Q: The target is the HTH CENPB-type domain of Saccharomyces cerevisiae PDC2: DANRLRKPNNLLVRKILQEWISQSLWNGIPITSPIIQDTAQAVWHRIPAEHREGNGSFSYKWISNFLSKMDVNISV

The starting design is this nanobody: QVQLVESGGGMVQPGGSLRLSCAASGFTIDYSFMSWVRRAPGKGPEWVSSILVIIDFTLYADSVKGRFTISRDNAKNTLYLQMNSLKPEDTALYYCAKPKSGSGSGDYDWGQGTQVTVSS

A model of the two together, with the target as the first chain:
């Protein structure tokens, strides 16, 4: 799987999601994995094309790994 | 250098309206989770409203839902808060806030704030 070998970085998507998730949790706003997935896909489609890597899909495995690097716990 | 300049505050009677502005520089608001936070005299900061600008996703504290509207103009790099049906308990110094990066902390860049006073 080329995506596993050269995993998309999607740095701008990650930066936007990190900010949104951390501030939502700080303010007591509910965040779930389906909401994160939908939001990641929406963000990916709205950023400039040069920042889009991969195909714009964000698996629950991707979300789990992303959240673990943020040191947060979110229900799947 | 991130700068946020709030304006549009003032004194109004209960039931009145004000529109706050937050002119941002040193970053584009397009990719940010932008917030309005207020601090009433002698109290800690209270979250009011946020927008994830890129997808126009808005959020409001229960105390302001239906009365306040967060919005922005990306071309002017400016965030707004339309405040309607103002109540005395809305009296506070209102700040526009941009989160600093980090692992869930409440660290913000913000300006000097703009005072809103609602009294008879």
């Amino acid at each position: 799987d080329a995506n596993r070998l050269r995993k998309p970085n999607n740095l701008l998507v990650r930066k936007i999601l990190q900010e949104w998730i951390s501030q939502s949790l700080w303010n007591g706003i509910p965040i779930t994995s389906p909401i994160i997935q939908d939001t990641a896909q929406a963000v990916w489609h709205r950023i400039p094309a040069e920042h889009r890597e991969g195909n714009g899909s964000f698996s629950y495995k991707w979300i789990s790994n992303f959240l673990s690097k943020m040191d947060v716990n979110i229900s799947v | 250098q991130v700068q946020l300049v709030e304006s549009g505050g003032g004194m109004v009677q209960p039931g009145g309206s004000l529109r706050l502005s937050c002119a941002a520089s040193g970053f584009t608001i397009d990719y940010s989770f932008m917030s309005w936070v207020r601090r009433a005299p002698g109290k800690g900061p209270e979250w009011v409203s946020s927008i994830l600008v890129i997808i126009d996703f808005t959020l409001y504290a229960d105390s302001v839902k239906g009365r306040f509207t967060i919005s922005r103009d990306n071309a002017k790099n400016t965030l707004y808060l339309q405040m309607n049906s103002l109540k005395p308990e809305d009296t506070a110094l209102y700040y526009c806030a941009k989160p600093k990066s980090g692992s869930g902390s409440g660290d913000y860049d913000w300006g000097q704030g703009t005072q809103v006073t609602v009294s008879s």

How does it sit on the target?

A: It lies against a mostly helical surface. Numbering each chain sequentially, without an antibody scheme, the binder's CDR1 puts Tyr31 against target Leu12, Ile16 and Pro48, and Phe33 against target Glu19, Trp20 and Gln23. Hydrophobic CDR2 residues cover target Trp20, Ile29 and the patch around Val43. CDR3 reaches target Glu19 and Gln23, and framework Trp47 rests on target Asn27 and Ile29. All structures and binding effects here are computed, and would need experiments to confirm them.

Q: G106L, in CDR3, would impair recognition of the target. True?

A: True, recognition is predicted to suffer. Gly106 only grazes target Gln23 and Trp26. Leucine settles against that tryptophan, and binder Gly104 gains a backbone hydrogen bond to target Ser22, but binder Trp47 loses target Asn27 and Ile29. The local gain may come at the expense of framework packing. The starting sequence remains the working design.

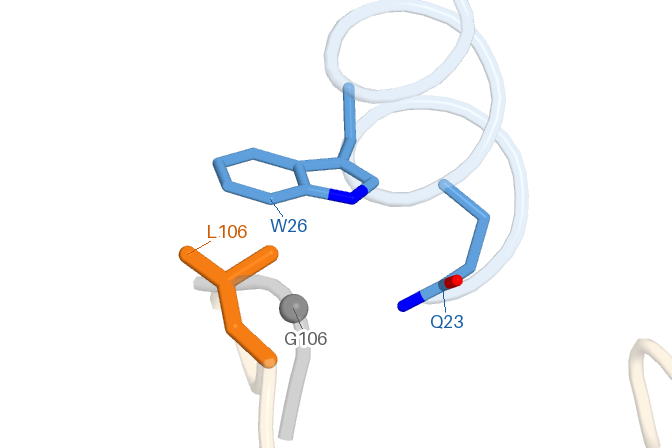
G106L beside target Gln23 and Trp26, with the old residue in gray, the new one in orange and target residues in blue. In every panel, a dashed line is a polar contact in that particular model; the description keeps to bonds found in a majority of the models.

Q: Would you expect Y31V, in CDR1, to loosen the binder's hold?

A: Yes, the predicted hold loosens greatly, so Tyr31 stays. Its ring spans the nonpolar patch of target Leu12, Ile16 and Pro48, which valine is probably too short to cover. The variant cannot be placed reliably on the target, so its contacts are uncertain.

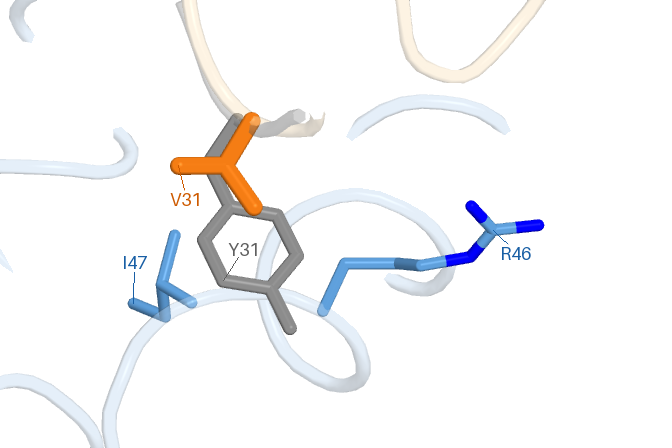
Y31V near target Arg46 and Ile47, with the old binder laid onto the new pose.

Q: What does F33A, also in CDR1, do to affinity?

A: It raises the predicted affinity. Alanine keeps phenylalanine's backbone hydrogen bond to target Glu19 and its packing against Glu19, Trp20 and Gln23. Binder Ser35 and the Met34 backbone now hydrogen-bond to target Gln23, while binder Tyr108 switches its bond from Gln23 to the target's Ser22 backbone. Binder Ile54 loses target Ile47. Removing the ring plausibly lets the neighboring polar groups approach Gln23. F33A enters the working design.

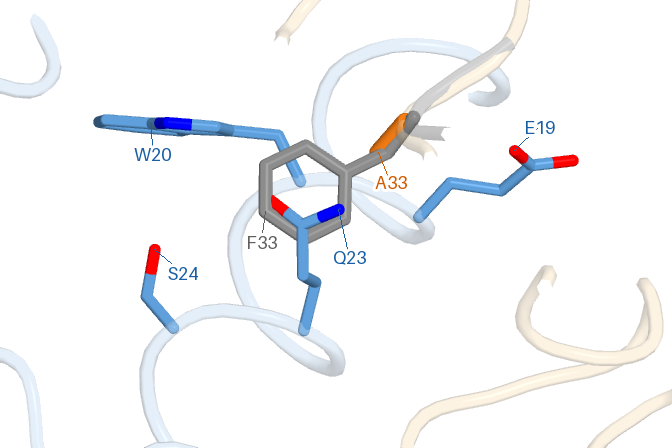
F33A with target Glu19, Trp20, Gln23 and Ser24.

Q: Is the F57I variant, in CDR2, a poorer binder than the working design?

A: No, it is predicted to be equivalent, and is not kept. Phe57 leans on target Trp20, whereas isoleucine finds no lasting contact, and binder Ala33 also loses Trp20. Gains elsewhere may compensate: binder Trp47 meets target Trp26, and binder Ser50 and Ser101 hydrogen-bond to target Gln23 and Glu19, respectively.

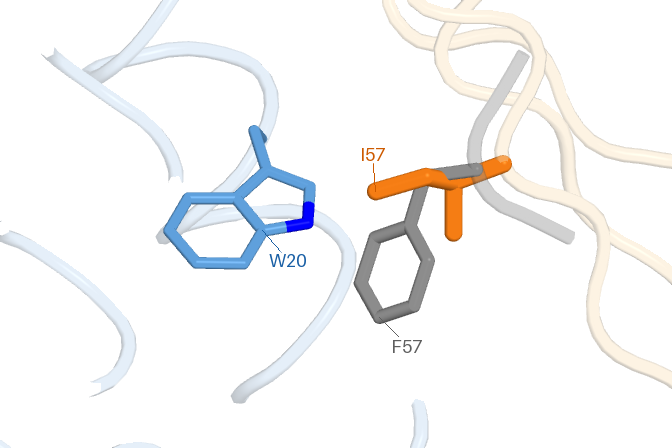
F57I with target Trp20.

Q: Would the Y31F variant bind better or worse?

A: Neither; computed binding is about the same. Phenylalanine covers target Leu12, Ile16 and Pro48 as tyrosine does, suggesting that the ring matters more than the hydroxyl. Binder Ala97 picks up target Trp26 and the binder's Gly104 backbone bonds to target Ser22, without evident benefit. Tyr31 stays.

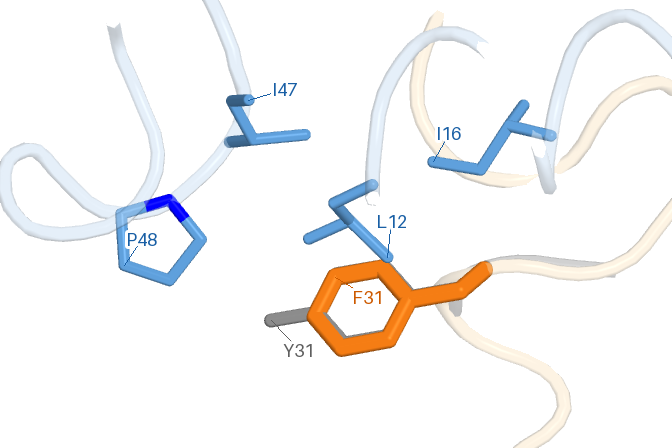
Y31F with target Leu12, Ile16, Ile47 and Pro48.

Q: Is it true that G104D, in CDR3, would leave binding unaffected?

A: Yes, essentially unaffected in the prediction, and glycine is retained. Gly104 brushes target Ser22 and Met70. Aspartate makes a backbone hydrogen bond to Ser22 but brings its negative charge near target Asp71, and the two effects may cancel. Elsewhere, binder Ser101 bonds to target Lys15, and binder Ile54 trades its backbone bond to target Arg46 for packing against Ile47.

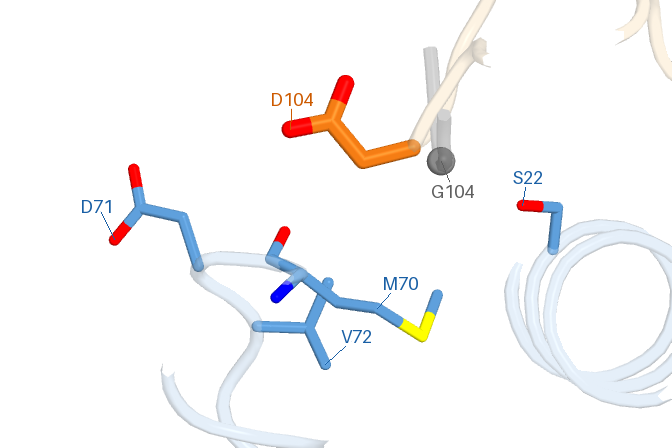
G104D with target Ser22, Met70, Asp71 and Val72.

Q: I55V, in CDR2, would impair recognition. True?

A: True, and the predicted loss is large. Valine is one carbon smaller yet still touches target Ala42 and Val43, so the local contacts do not explain the drop. Farther away, binder Met34 loses its backbone bond to target Gln23, which bonds instead to binder Ser50 and the Ala33 backbone, and binder Trp47 exchanges target Ile29 for Trp26. The binder may sit differently without that carbon. Ile55 stays.

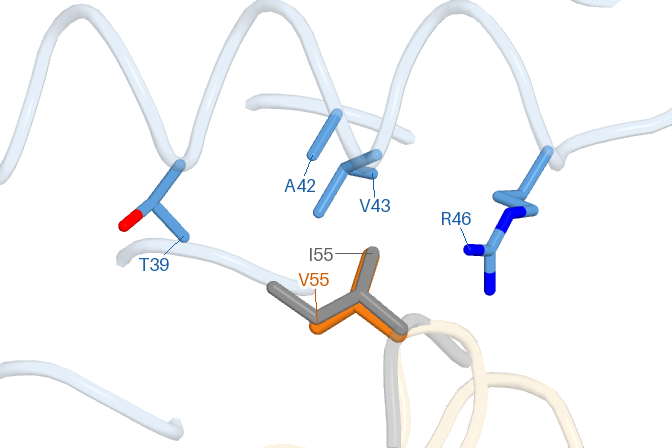
I55V with target Thr39, Ala42, Val43 and Arg46.

Q: Would you expect A33L to loosen the hold?

A: Yes, the modelled hold is far weaker. Leucine keeps the backbone bond to target Glu19 and touches Trp20 and Gln23, but no longer packs against Glu19. Binder Met34 and Ser35 lose their bonds to target Gln23, and binder Tyr31 loses target Ile16. Despite new contacts from binder Trp47, Ile54 and Ile55, the added bulk seems to prop CDR1 away from the helix. Ala33 is retained.

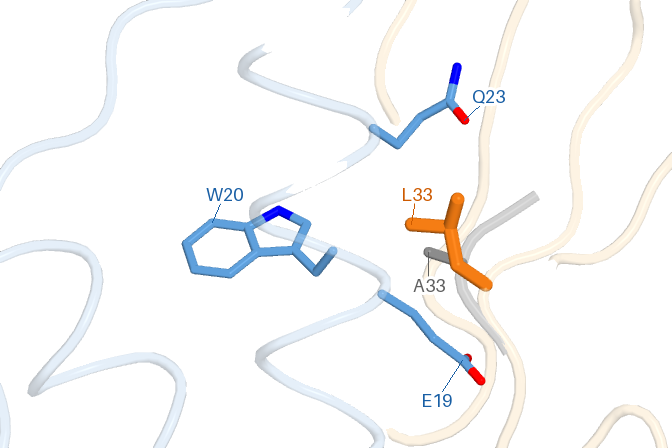
A33L with target Glu19, Trp20 and Gln23.

Q: What does P99L, in CDR3, do to affinity?

A: Nothing meaningful; predicted affinity holds steady, and proline stays. Pro99 lies against target Glu19, Ser22 and Gln23, while leucine keeps only Glu19. Binder Tyr31 and Ala33 also shed some packing. These losses may be offset as binder Ile54 and Leu59 reach target Ile47 and Trp20, respectively, and the binder's Ala97 backbone bonds to target Gln23.

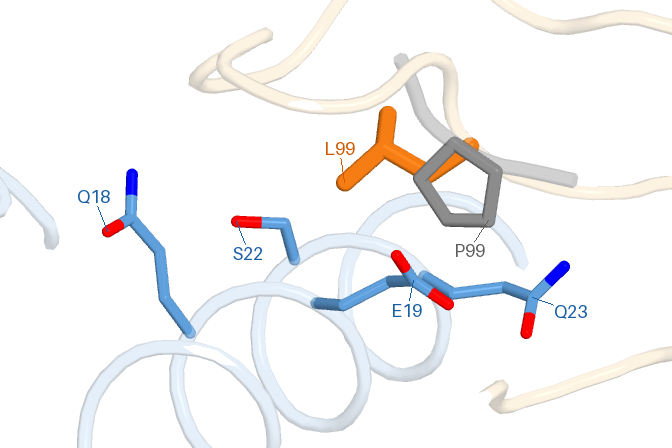
P99L with target Gln18, Glu19, Ser22 and Gln23.

Q: Is the A33P variant a poorer binder than the working design?

A: Yes, it is predicted to be far poorer, and is set aside. Ala33 hydrogen-bonds through its backbone to target Glu19. Proline lacks an amide hydrogen and restricts the backbone, either of which could disrupt that arrangement. No dependable pose emerges, so this explanation rests on chemistry alone.

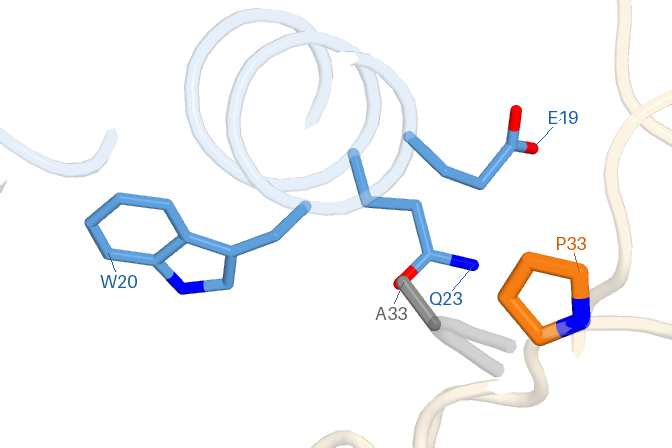
A33P with target Glu19, Trp20 and Gln23.

Q: Would the F57S variant bind better or worse?

A: Slightly better, by prediction, so F57S joins F33A in the working design. Serine gives up phenylalanine's packing against target Trp20 and makes no stable contact of its own, which leaves the gain unexplained by contacts. Since isoleucine also loses that packing but brings no benefit, a small polar residue may simply suit this CDR2 position.

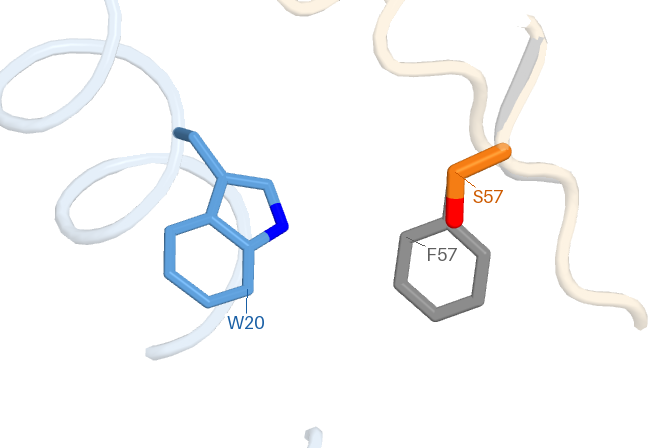
F57S with target Trp20.

Q: Is it true that A97Q, at the base of CDR3, would leave binding unaffected?

A: No, binding is predicted to rise. Ala97 has no persistent contact, while the longer glutamine lies against target Trp26, as framework Pro45 of the binder now does too. Along CDR3, Ser101 gains a hydrogen bond to target Glu19, and the binder's Gly102 backbone gains one to target Gln18. Glutamine probably fills space beside the broad indole ring and may help settle the loop. A97Q is carried forward.

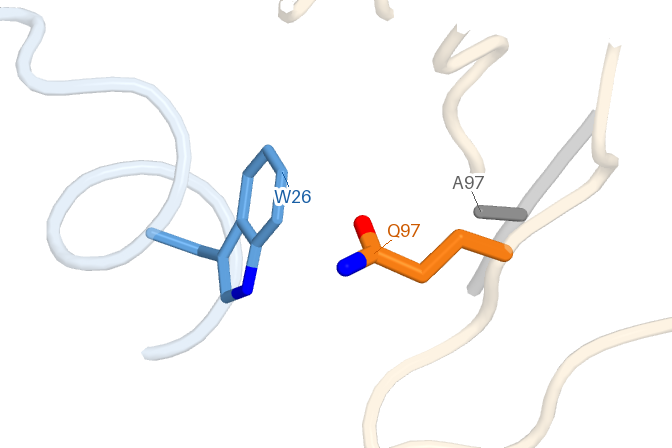
A97Q with target Trp26.

Q: With Ser57 and Gln97 in the binder, A33P would impair recognition. True?

A: True, predicted recognition is impaired, so alanine stays. Proline touches target Glu19 and Trp20 but lacks alanine's backbone bond to Glu19 and its packing against Gln23. Binder Met34 loses its bond to target Gln23, and binder Ser50 loses target Gln23 and Asn27. New bonds from binder Gln97 to target Gln23 and binder Ser35 to target Asn27 apparently cannot make up the difference.

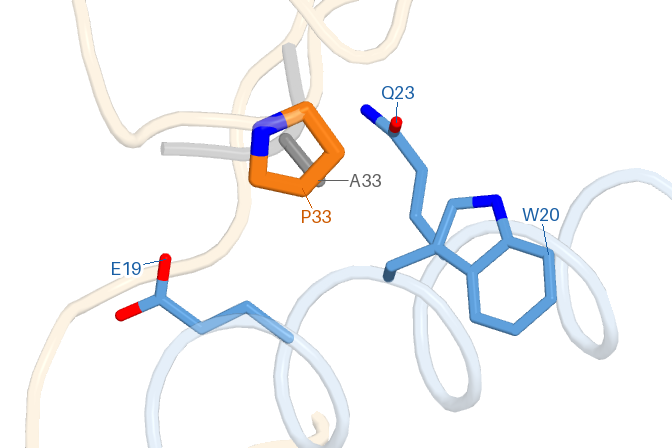
A33P with target Glu19, Trp20 and Gln23.

Q: Would you expect Y31F to loosen this working design's hold?

A: No, the computed hold is essentially unchanged, and the substitution is not adopted. Either ring covers target Leu12, Ile16 and Pro48, again suggesting that the hydroxyl is dispensable. Binder Ile54 swaps its backbone bond to target Arg46 for contact with Ile47, while CDR3 adds hydrogen bonds to target Gln18 and the Asp71 backbone.

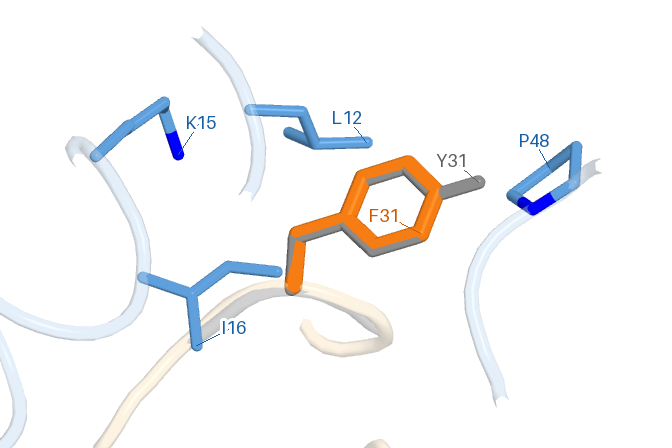
Y31F with target Leu12, Lys15, Ile16 and Pro48.

Q: Which design comes out best overall?

A: The one carrying F33A, F57S and A97Q, which has a confidently modelled interface and is predicted to bind far better than the start: QVQLVESGGGMVQPGGSLRLSCAASGFTIDYSAMSWVRRAPGKGPEWVSSILVIIDSTLYADSVKGRFTISRDNAKNTLYLQMNSLKPEDTALYYCQKPKSGSGSGDYDWGQGTQVTVSS

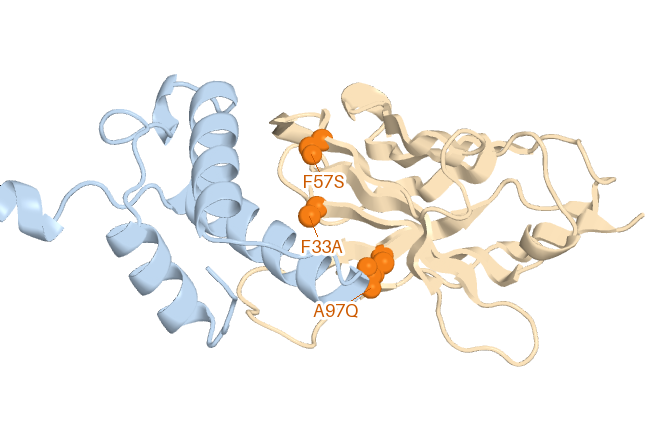
The final complex, with the target in pale blue, the binder in pale orange and the side chains from F33A, F57S and A97Q as orange spheres.

Q: What does this target want from a binder?

A: The predictions favor hydrophobic packing around a close-fitting polar center. Binder position 31 suits an aromatic ring, tyrosine or phenylalanine, over target Leu12, Ile16 and Pro48, and position 55 suits isoleucine against target Ala42 and Val43. Position 33 does best with alanine, which keeps the backbone bond to target Glu19 and appears to leave room for binder Met34 and Ser35 to bond to target Gln23. Glutamine at 97 joins binder Val37, Pro45, Trp47, Tyr108 and Trp110 around target Trp26.

Binder position 57 needs no ring and slightly favors serine, while 99 tolerates leucine and 104 aspartate. The predictions argue against valine at 31 or 55, bulky residues or proline at 33, and leucine at 106, where a new local contact comes with lost framework packing.